Substitutions in a minibinder designed against L-rhamnose mutarotase

The target is L-rhamnose mutarotase from Photobacterium.

Target sequence: MKIFTKVLKINEHFNASEYIKAHQPENMWPENVAALAEIEVLDMELYLHDDTIIMTMITSDDFNHDIAMAKLATLPRQAEWEAYVAQFQGADKNQSAKDKWQPLERIYHFKTCQEFLN

Starting binder sequence: NLERDRRKRAEIREILRGFYENGYIDEDLYNEAIAALDRDPREVADILKESEGYARYFAEALYAIYFGQ

The two are predicted to dock like this:
Amino acid sequence: MKIFTKVLKINEHFNASEYIKAHQPENMWPENVAALAEIEVLDMELYLHDDTIIMTMITSDDFNHDIAMAKLATLPRQAEWEAYVAQFQGADKNQSAKDKWQPLERIYHFKTCQEFLN
Amino acid sequence: NLERDRRKRAEIREILRGFYENGYIDEDLYNEAIAALDRDPREVADILKESEGYARYFAEALYAIYFGQ
């Protein structure tokens, strides 16, 4: 199982209420949920704190992030889903999709420390 | 590992088909990329690097995977 953690910085153009609404179970696009499962995402959570959205994504052991994201773009309605939520994210039109979500640097990992002490 | 390499090639082939079916690449580019994949997956990145949008991002991802090692 692999864990990915990313951050999206909110700006003054971000529509938080519409972004949150779009991710609720009653408003979500079934095609996005199905597509995430297809690329072997096991779980995904979004958190809002101050001016930051944090994503955690749990995947299978064989998950290759960059290949899986490319595959995701080929699945039904995924390009439309990305365009739809982008309007709420307040992204600069010159900002690429990969520039919106930044990986977080892990500065501590308890299990690795336990293994080192063995 | 031969099994992991075979699975990765199969996945790249499916992605290329999806790109063609979604109109991200045209038939000529699709056929060229598929032929390149059969020779060497690294060539697929070179072929797609002239593209825009999703195909360009995929080329960059392939560069990171195969040339960053």

All structures, and all judgments of whether a change strengthens, weakens or preserves binding, are computed rather than measured.

With E11R and E60W, the target is predicted to be held more weakly. In the starting binder, Glu11 in the first helix rests against target Ile67, and Glu60 in the fourth helix forms a salt bridge with target Lys98. Tryptophan cannot make that charge pair, a possible cause of the loss, but the variant has no reliable pose to inspect. The parent sequence is kept.

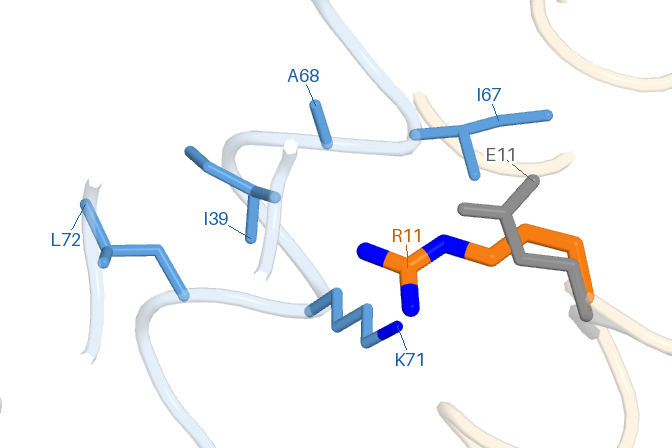
E11R overlaid on the earlier pose near target Ile67 and Lys71, with the old side chain gray, the new one orange and target residues blue. Here and below, any dashes link polar atoms that lie close in one sampled model; the text goes by what most predictions agree on, which may be fewer bonds.

Modelled engagement of the target by the N22T, A61P variant wanes. Binder Asn22 hydrogen-bonds to the backbone of target Thr74, while binder Ala61 sits against target Asp66. Threonine has a shorter reach and proline tends to disrupt helices, so either could be responsible. The model cannot place this variant with confidence, and it is dropped.

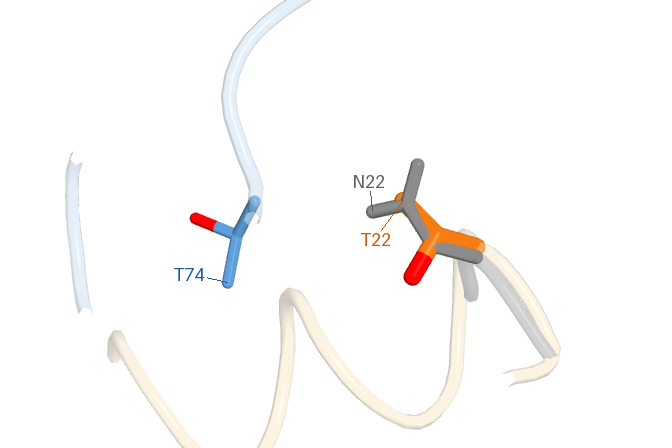
N22T overlaid on the earlier pose beside target Thr74.

For Y24M with Y57N, the predicted binding outlook is roughly neutral. Binder Tyr24, in a loop, contacts target Ala73 and hydrogen-bonds to its backbone, whereas methionine only grazes it. At binder position 57, asparagine keeps the tyrosine's contact with target Lys98 but loses Ser96. Neither ring seems essential here, although the parent sequence stays unchanged.

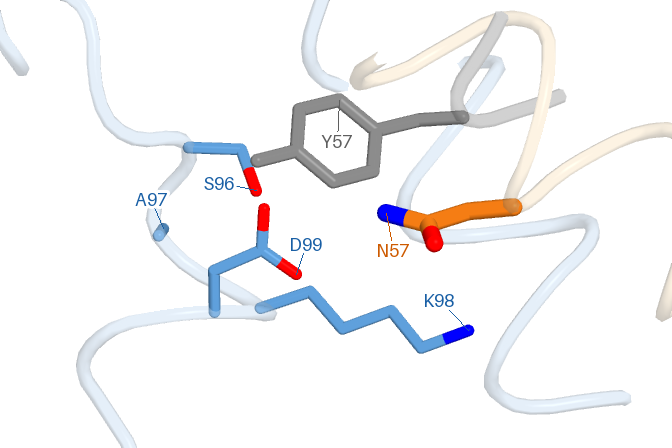
Y57N with target Ser96, Ala97, Lys98 and Asp99.

For E14R with Y54F, the computed verdict is a loss. Binder Glu14 lightly touches target Lys71, and binder Tyr54 lies against target Ala73 and Ala79. Arginine may be unwelcome near the lysine, and phenylalanine removes a polar tip, but without a dependable pose these remain conjectures. Neither is adopted.

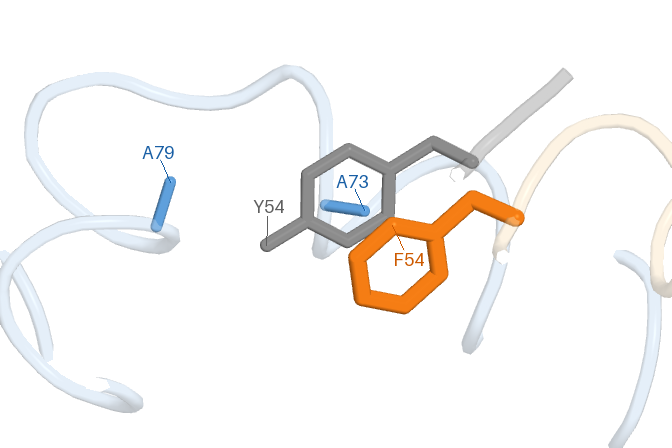
Y54F with target Ala73 and Ala79.

Should E50D and Y54K be adopted, the target is expected to be held more tightly. Binder loop position 50 has no stable target contact with either acid. Binder Lys54 gives up target Ala79, keeps Ala73 and adds a salt bridge with Glu82. Lysine plausibly suits this spot because its hydrocarbon stem can lie on the alanine while its charged tip reaches the acid. Binder Tyr57 also gains a hydrogen bond to target Asp99, and binder Ala61 now meets target Ile67. Both substitutions enter the parent sequence.

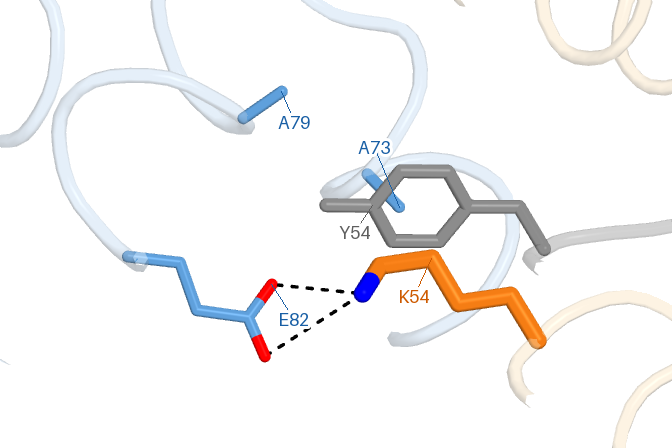
Y54K with target Ala73, Ala79 and Glu82.

Predicted engagement by the Y57D, A61G variant intensifies greatly. Binder Asp57 trades the tyrosine's hydrogen bond to target Asp99 for one to Ser96 and stays against Lys98. Binder Gly61 only brushes target Asp66 and Ile67, which alanine contacted more fully. Elsewhere, binder Arg56 forms a salt bridge with target Asp99 and binder Leu62 meets target Ile67, although binder Glu60 comes near the like-charged target Asp66. The smaller residues may let the fourth helix settle closer, but their contributions cannot be separated. This variant becomes the parent sequence.

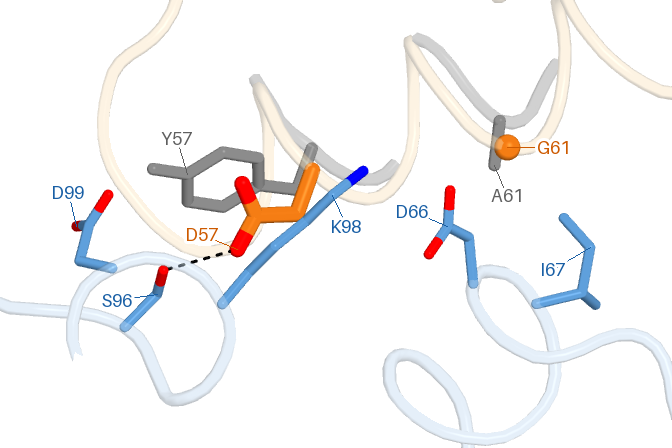
Y57D and A61G with target Asp66, Ile67, Ser96, Lys98 and Asp99.

The predicted outlook for I15K with L62D is strongly negative. Binder Ile15 lies against target Ala70 and Lys71, and binder Leu62 against target Ile67. Both substitutions put charge into nonpolar contacts, which probably explains why no credible pose emerges. The parent sequence stands.

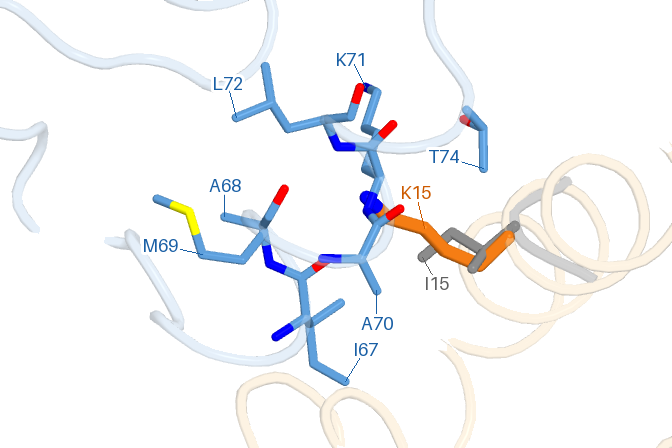
I15K overlaid on the earlier pose near target Ile67, Ala70, Lys71 and Thr74.

E60D with I65L receives a computed verdict of little change. The shorter binder Asp60 retains the salt bridge with target Lys98 and no longer crowds target Asp66. Binder Ile65 contacts target Asn64 and Ile67, while leucine merely skims Asn64. A salt bridge also appears between binder Glu11 and target Lys71. Gains and losses may cancel, and the pair is not carried forward.

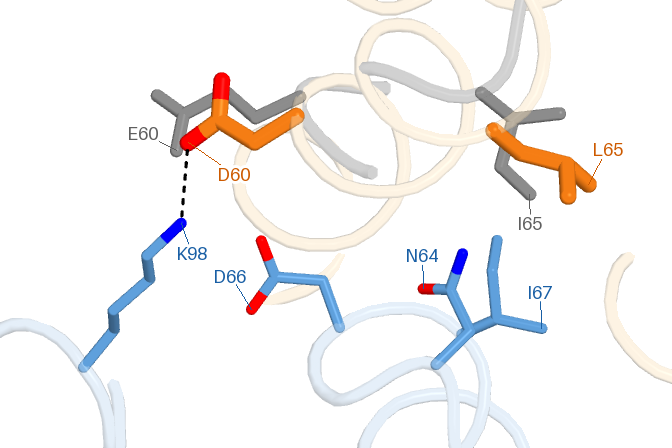
E60D and I65L with target Asn64, Asp66, Ile67 and Lys98.

With K8M and L62I, a tighter hold on the target is predicted. Binder position 8, in the first helix, has no consistent target contact before or after, and binder Ile62 touches target Ile67 less than leucine does. The contacts do not explain the improvement. Both substitutions join the parent sequence.

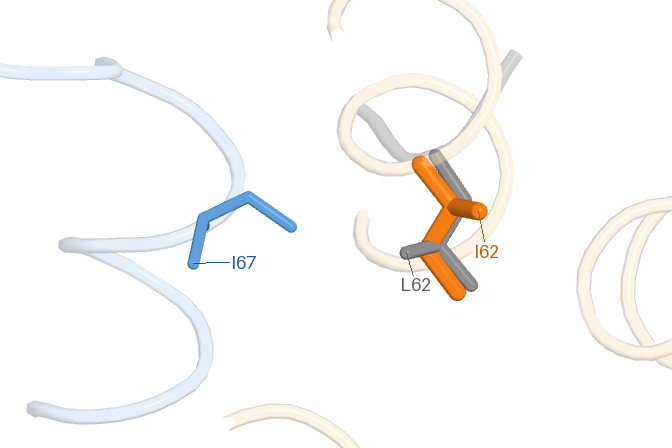
L62I beside target Ile67.

Modelled engagement by the E60D, I62S variant falls sharply. The pose shifts, both altered binder positions lose their target contacts, including the salt bridge to Lys98, and binder Arg56 parts from target Asp99. Because E60D was tolerated in an earlier variant, suspicion falls on the polar serine, which may undermine packing around position 62. The variant is set aside.

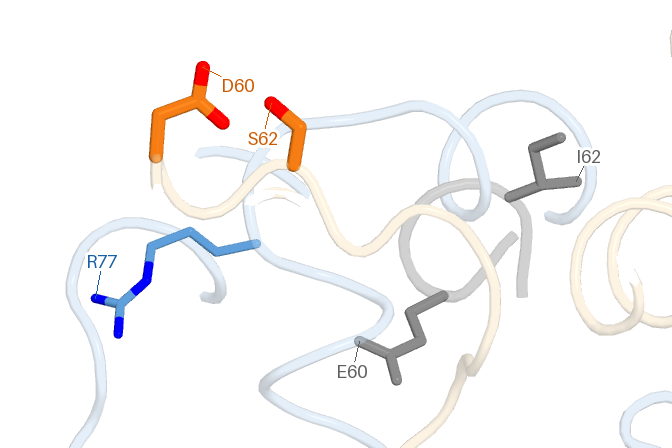
E60D and I62S, with the old binder overlaid on the new pose and target Arg77 drawn.

For F19R with D57E, the computed outlook is markedly unfavorable. Binder Phe19 covers target Ala70 and Thr74, a small uncharged surface probably ill suited to arginine. Binder Asp57 hydrogen-bonds to target Ser96 and lies against Lys98 but also near Asp99, so a longer acid could upset that balance. No trustworthy pose results, and the parent sequence is retained.

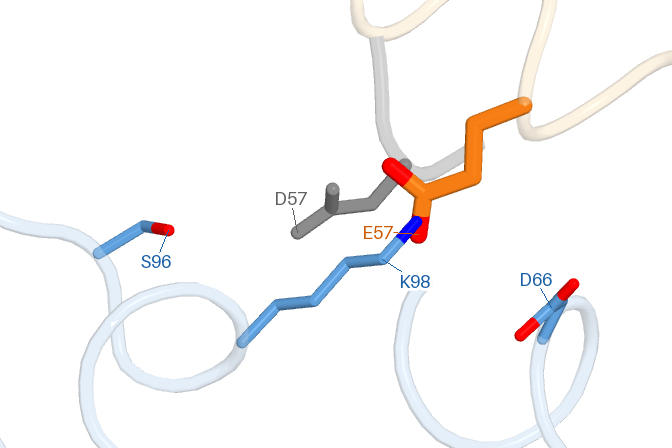
D57E with target Asp66, Ser96 and Lys98.

The computed verdict on E11W with F19H is a large loss. Tryptophan forfeits the salt bridge that binder Glu11 makes with target Lys71 in the current parent. Histidine offers target Ala70 and Thr74 a smaller, more polar ring than binder Phe19. Either change could account for the lack of a reliable pose, and neither is kept.

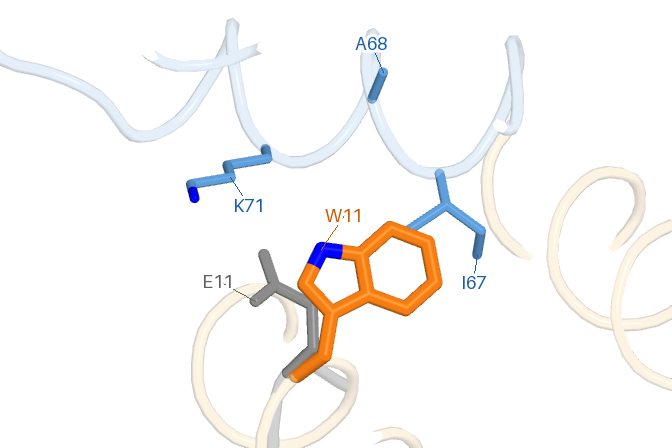
E11W overlaid on the earlier pose near target Ile67, Ala68 and Lys71.

Should R56S and G61A be adopted, the target is expected to be held far more weakly. Binder Ser56 loses the arginine's salt bridge with target Asp99, and the restored binder Ala61 presses on target Asp66. The pose shifts, bringing binder Asp57 against target Ser96 and the Ala97 backbone, and binder Phe58 against target Met69. Meanwhile binder Ile15, Phe19 and Lys54 lose target Lys71, Ala70 and Ala73, respectively. The new contacts apparently fail to compensate, so the parent sequence remains.

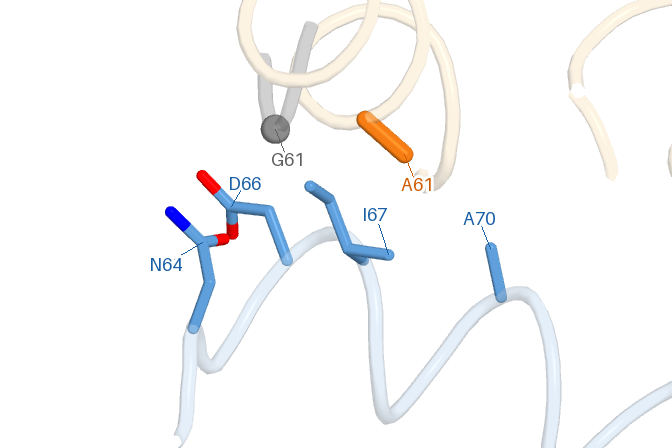
G61A with target Asn64, Asp66, Ile67 and Ala70.

Predicted engagement by the G53Q, K54N variant declines steeply. Binder loop residue Gly53 grazes target Asn94 and Ser96, and glutamine rests more fully on Ser96. Binder Asn54, however, loses the salt bridge to target Glu82 and scarcely reaches Ala73. Binder Met8 gains contact with target Ile67, but the bridge from binder Arg56 to target Asp99 disappears. Losing these charge pairs is a likely cause, and the variant is discarded.

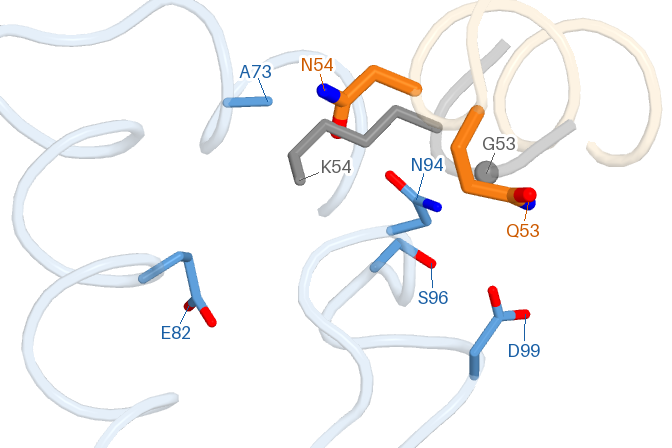
G53Q and K54N with target Ala73, Glu82, Asn94, Ser96 and Asp99.

The predicted outlook for G18R with I65L is decidedly negative. In the first helix, binder Arg18 lies against target Thr74, which glycine hardly touches, while binder Leu65 again loses target Ile67 and most contact with Asn64. Binder Met8 reaches target Ile67, and binder Arg56 hydrogen-bonds to target Ser96. These contacts do not readily explain so large a drop, though the earlier tolerance of I65L points tentatively to arginine's bulk or charge. The parent sequence is unchanged.

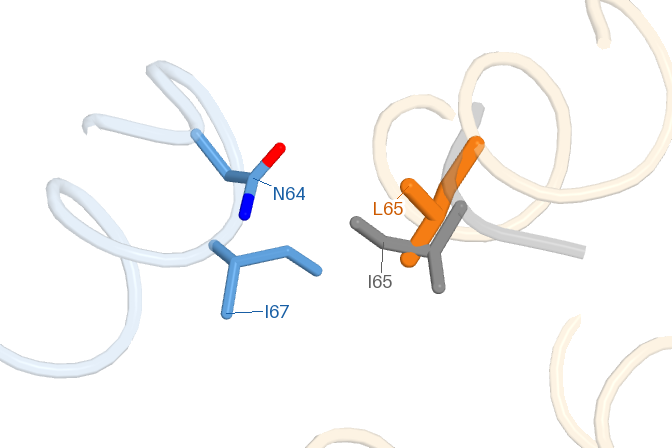
I65L with target Asn64 and Ile67.

For F19T with E60S, the computed verdict is a heavy loss. Threonine removes the binder ring covering target Ala70 and Thr74, and serine removes the acid paired with target Lys98. As with the other replacements of Phe19, no convincing pose is found, suggesting that the ring matters, though each came with a second substitution. Neither change is retained.

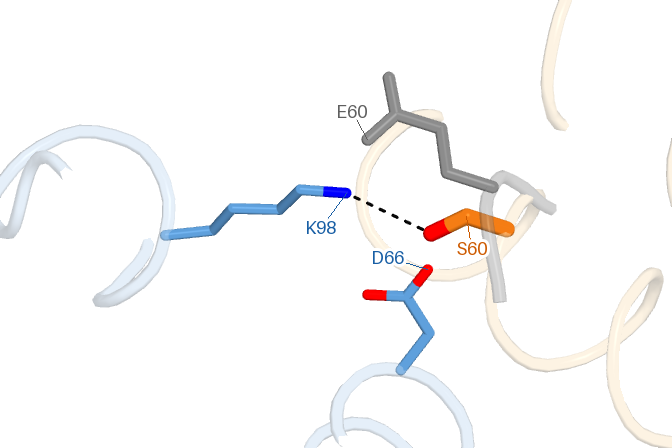
E60S with target Asp66 and Lys98.

With I15Y and Y24V, the predicted hold on the target is much weaker. Tyrosine may be too large for the place binder Ile15 occupies against target Ala70 and Lys71. Valine cannot reproduce the side-chain reach of binder Tyr24 toward target Ala73, although methionine was tolerated there. The pose is too uncertain to assign a cause, and the parent sequence is kept.

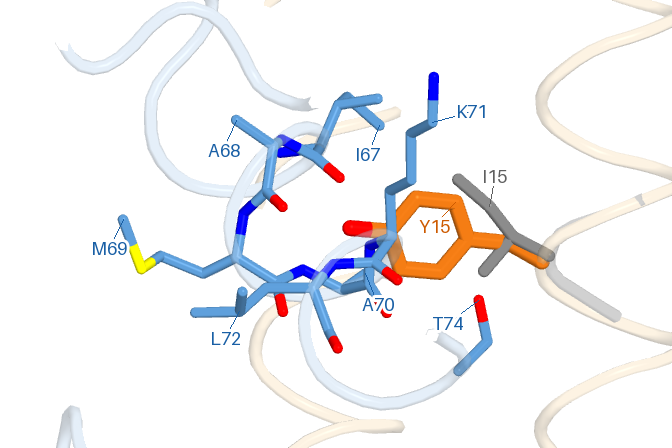
I15Y overlaid on the earlier pose near target Ile67, Ala70, Lys71 and Thr74.

The best design carries K8M, E50D, Y54K, Y57D, A61G and L62I. Its interface is modelled with confidence, and it is predicted to bind far better than the starting binder.

Final binder sequence: NLERDRRMRAEIREILRGFYENGYIDEDLYNEAIAALDRDPREVADILKDSEGKARDFAEGIYAIYFGQ

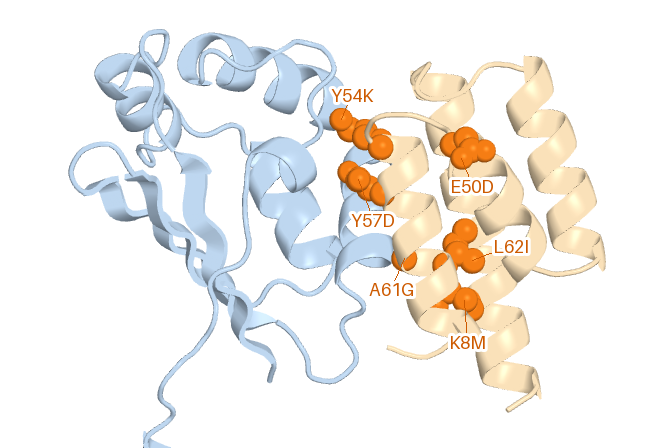
The final complex, with the target pale blue, the binder pale orange and side chains that differ from the start as orange spheres.

The predictions favor a binder that covers the target's helical face with nonpolar side chains: Ile15 on target Ala70 and Lys71, Phe19 on Ala70 and Thr74, Phe58 on Ile67 and Ala70, and Ile65 on Asn64 and Ile67. Binder Tyr24 adds contact and a backbone hydrogen bond at target Ala73, but seems less essential. Around this patch they favor complementary charges, with acids at binder positions 11 and 60 for target Lys71 and Lys98, and long basic side chains at 54 and 56 for target Glu82 and Asp99. A short acid at binder position 57, hydrogen-bonded to target Ser96, does well together with glycine at 61 and an aliphatic residue at 62.

The predictions argue against charge or extra bulk at binder position 15, smaller or polar residues at 19, polar residues at 62, arginine at 18, proline at 61 and removal of the salt bridges. Since every variant changes two positions, these preferences are inferences for any single residue.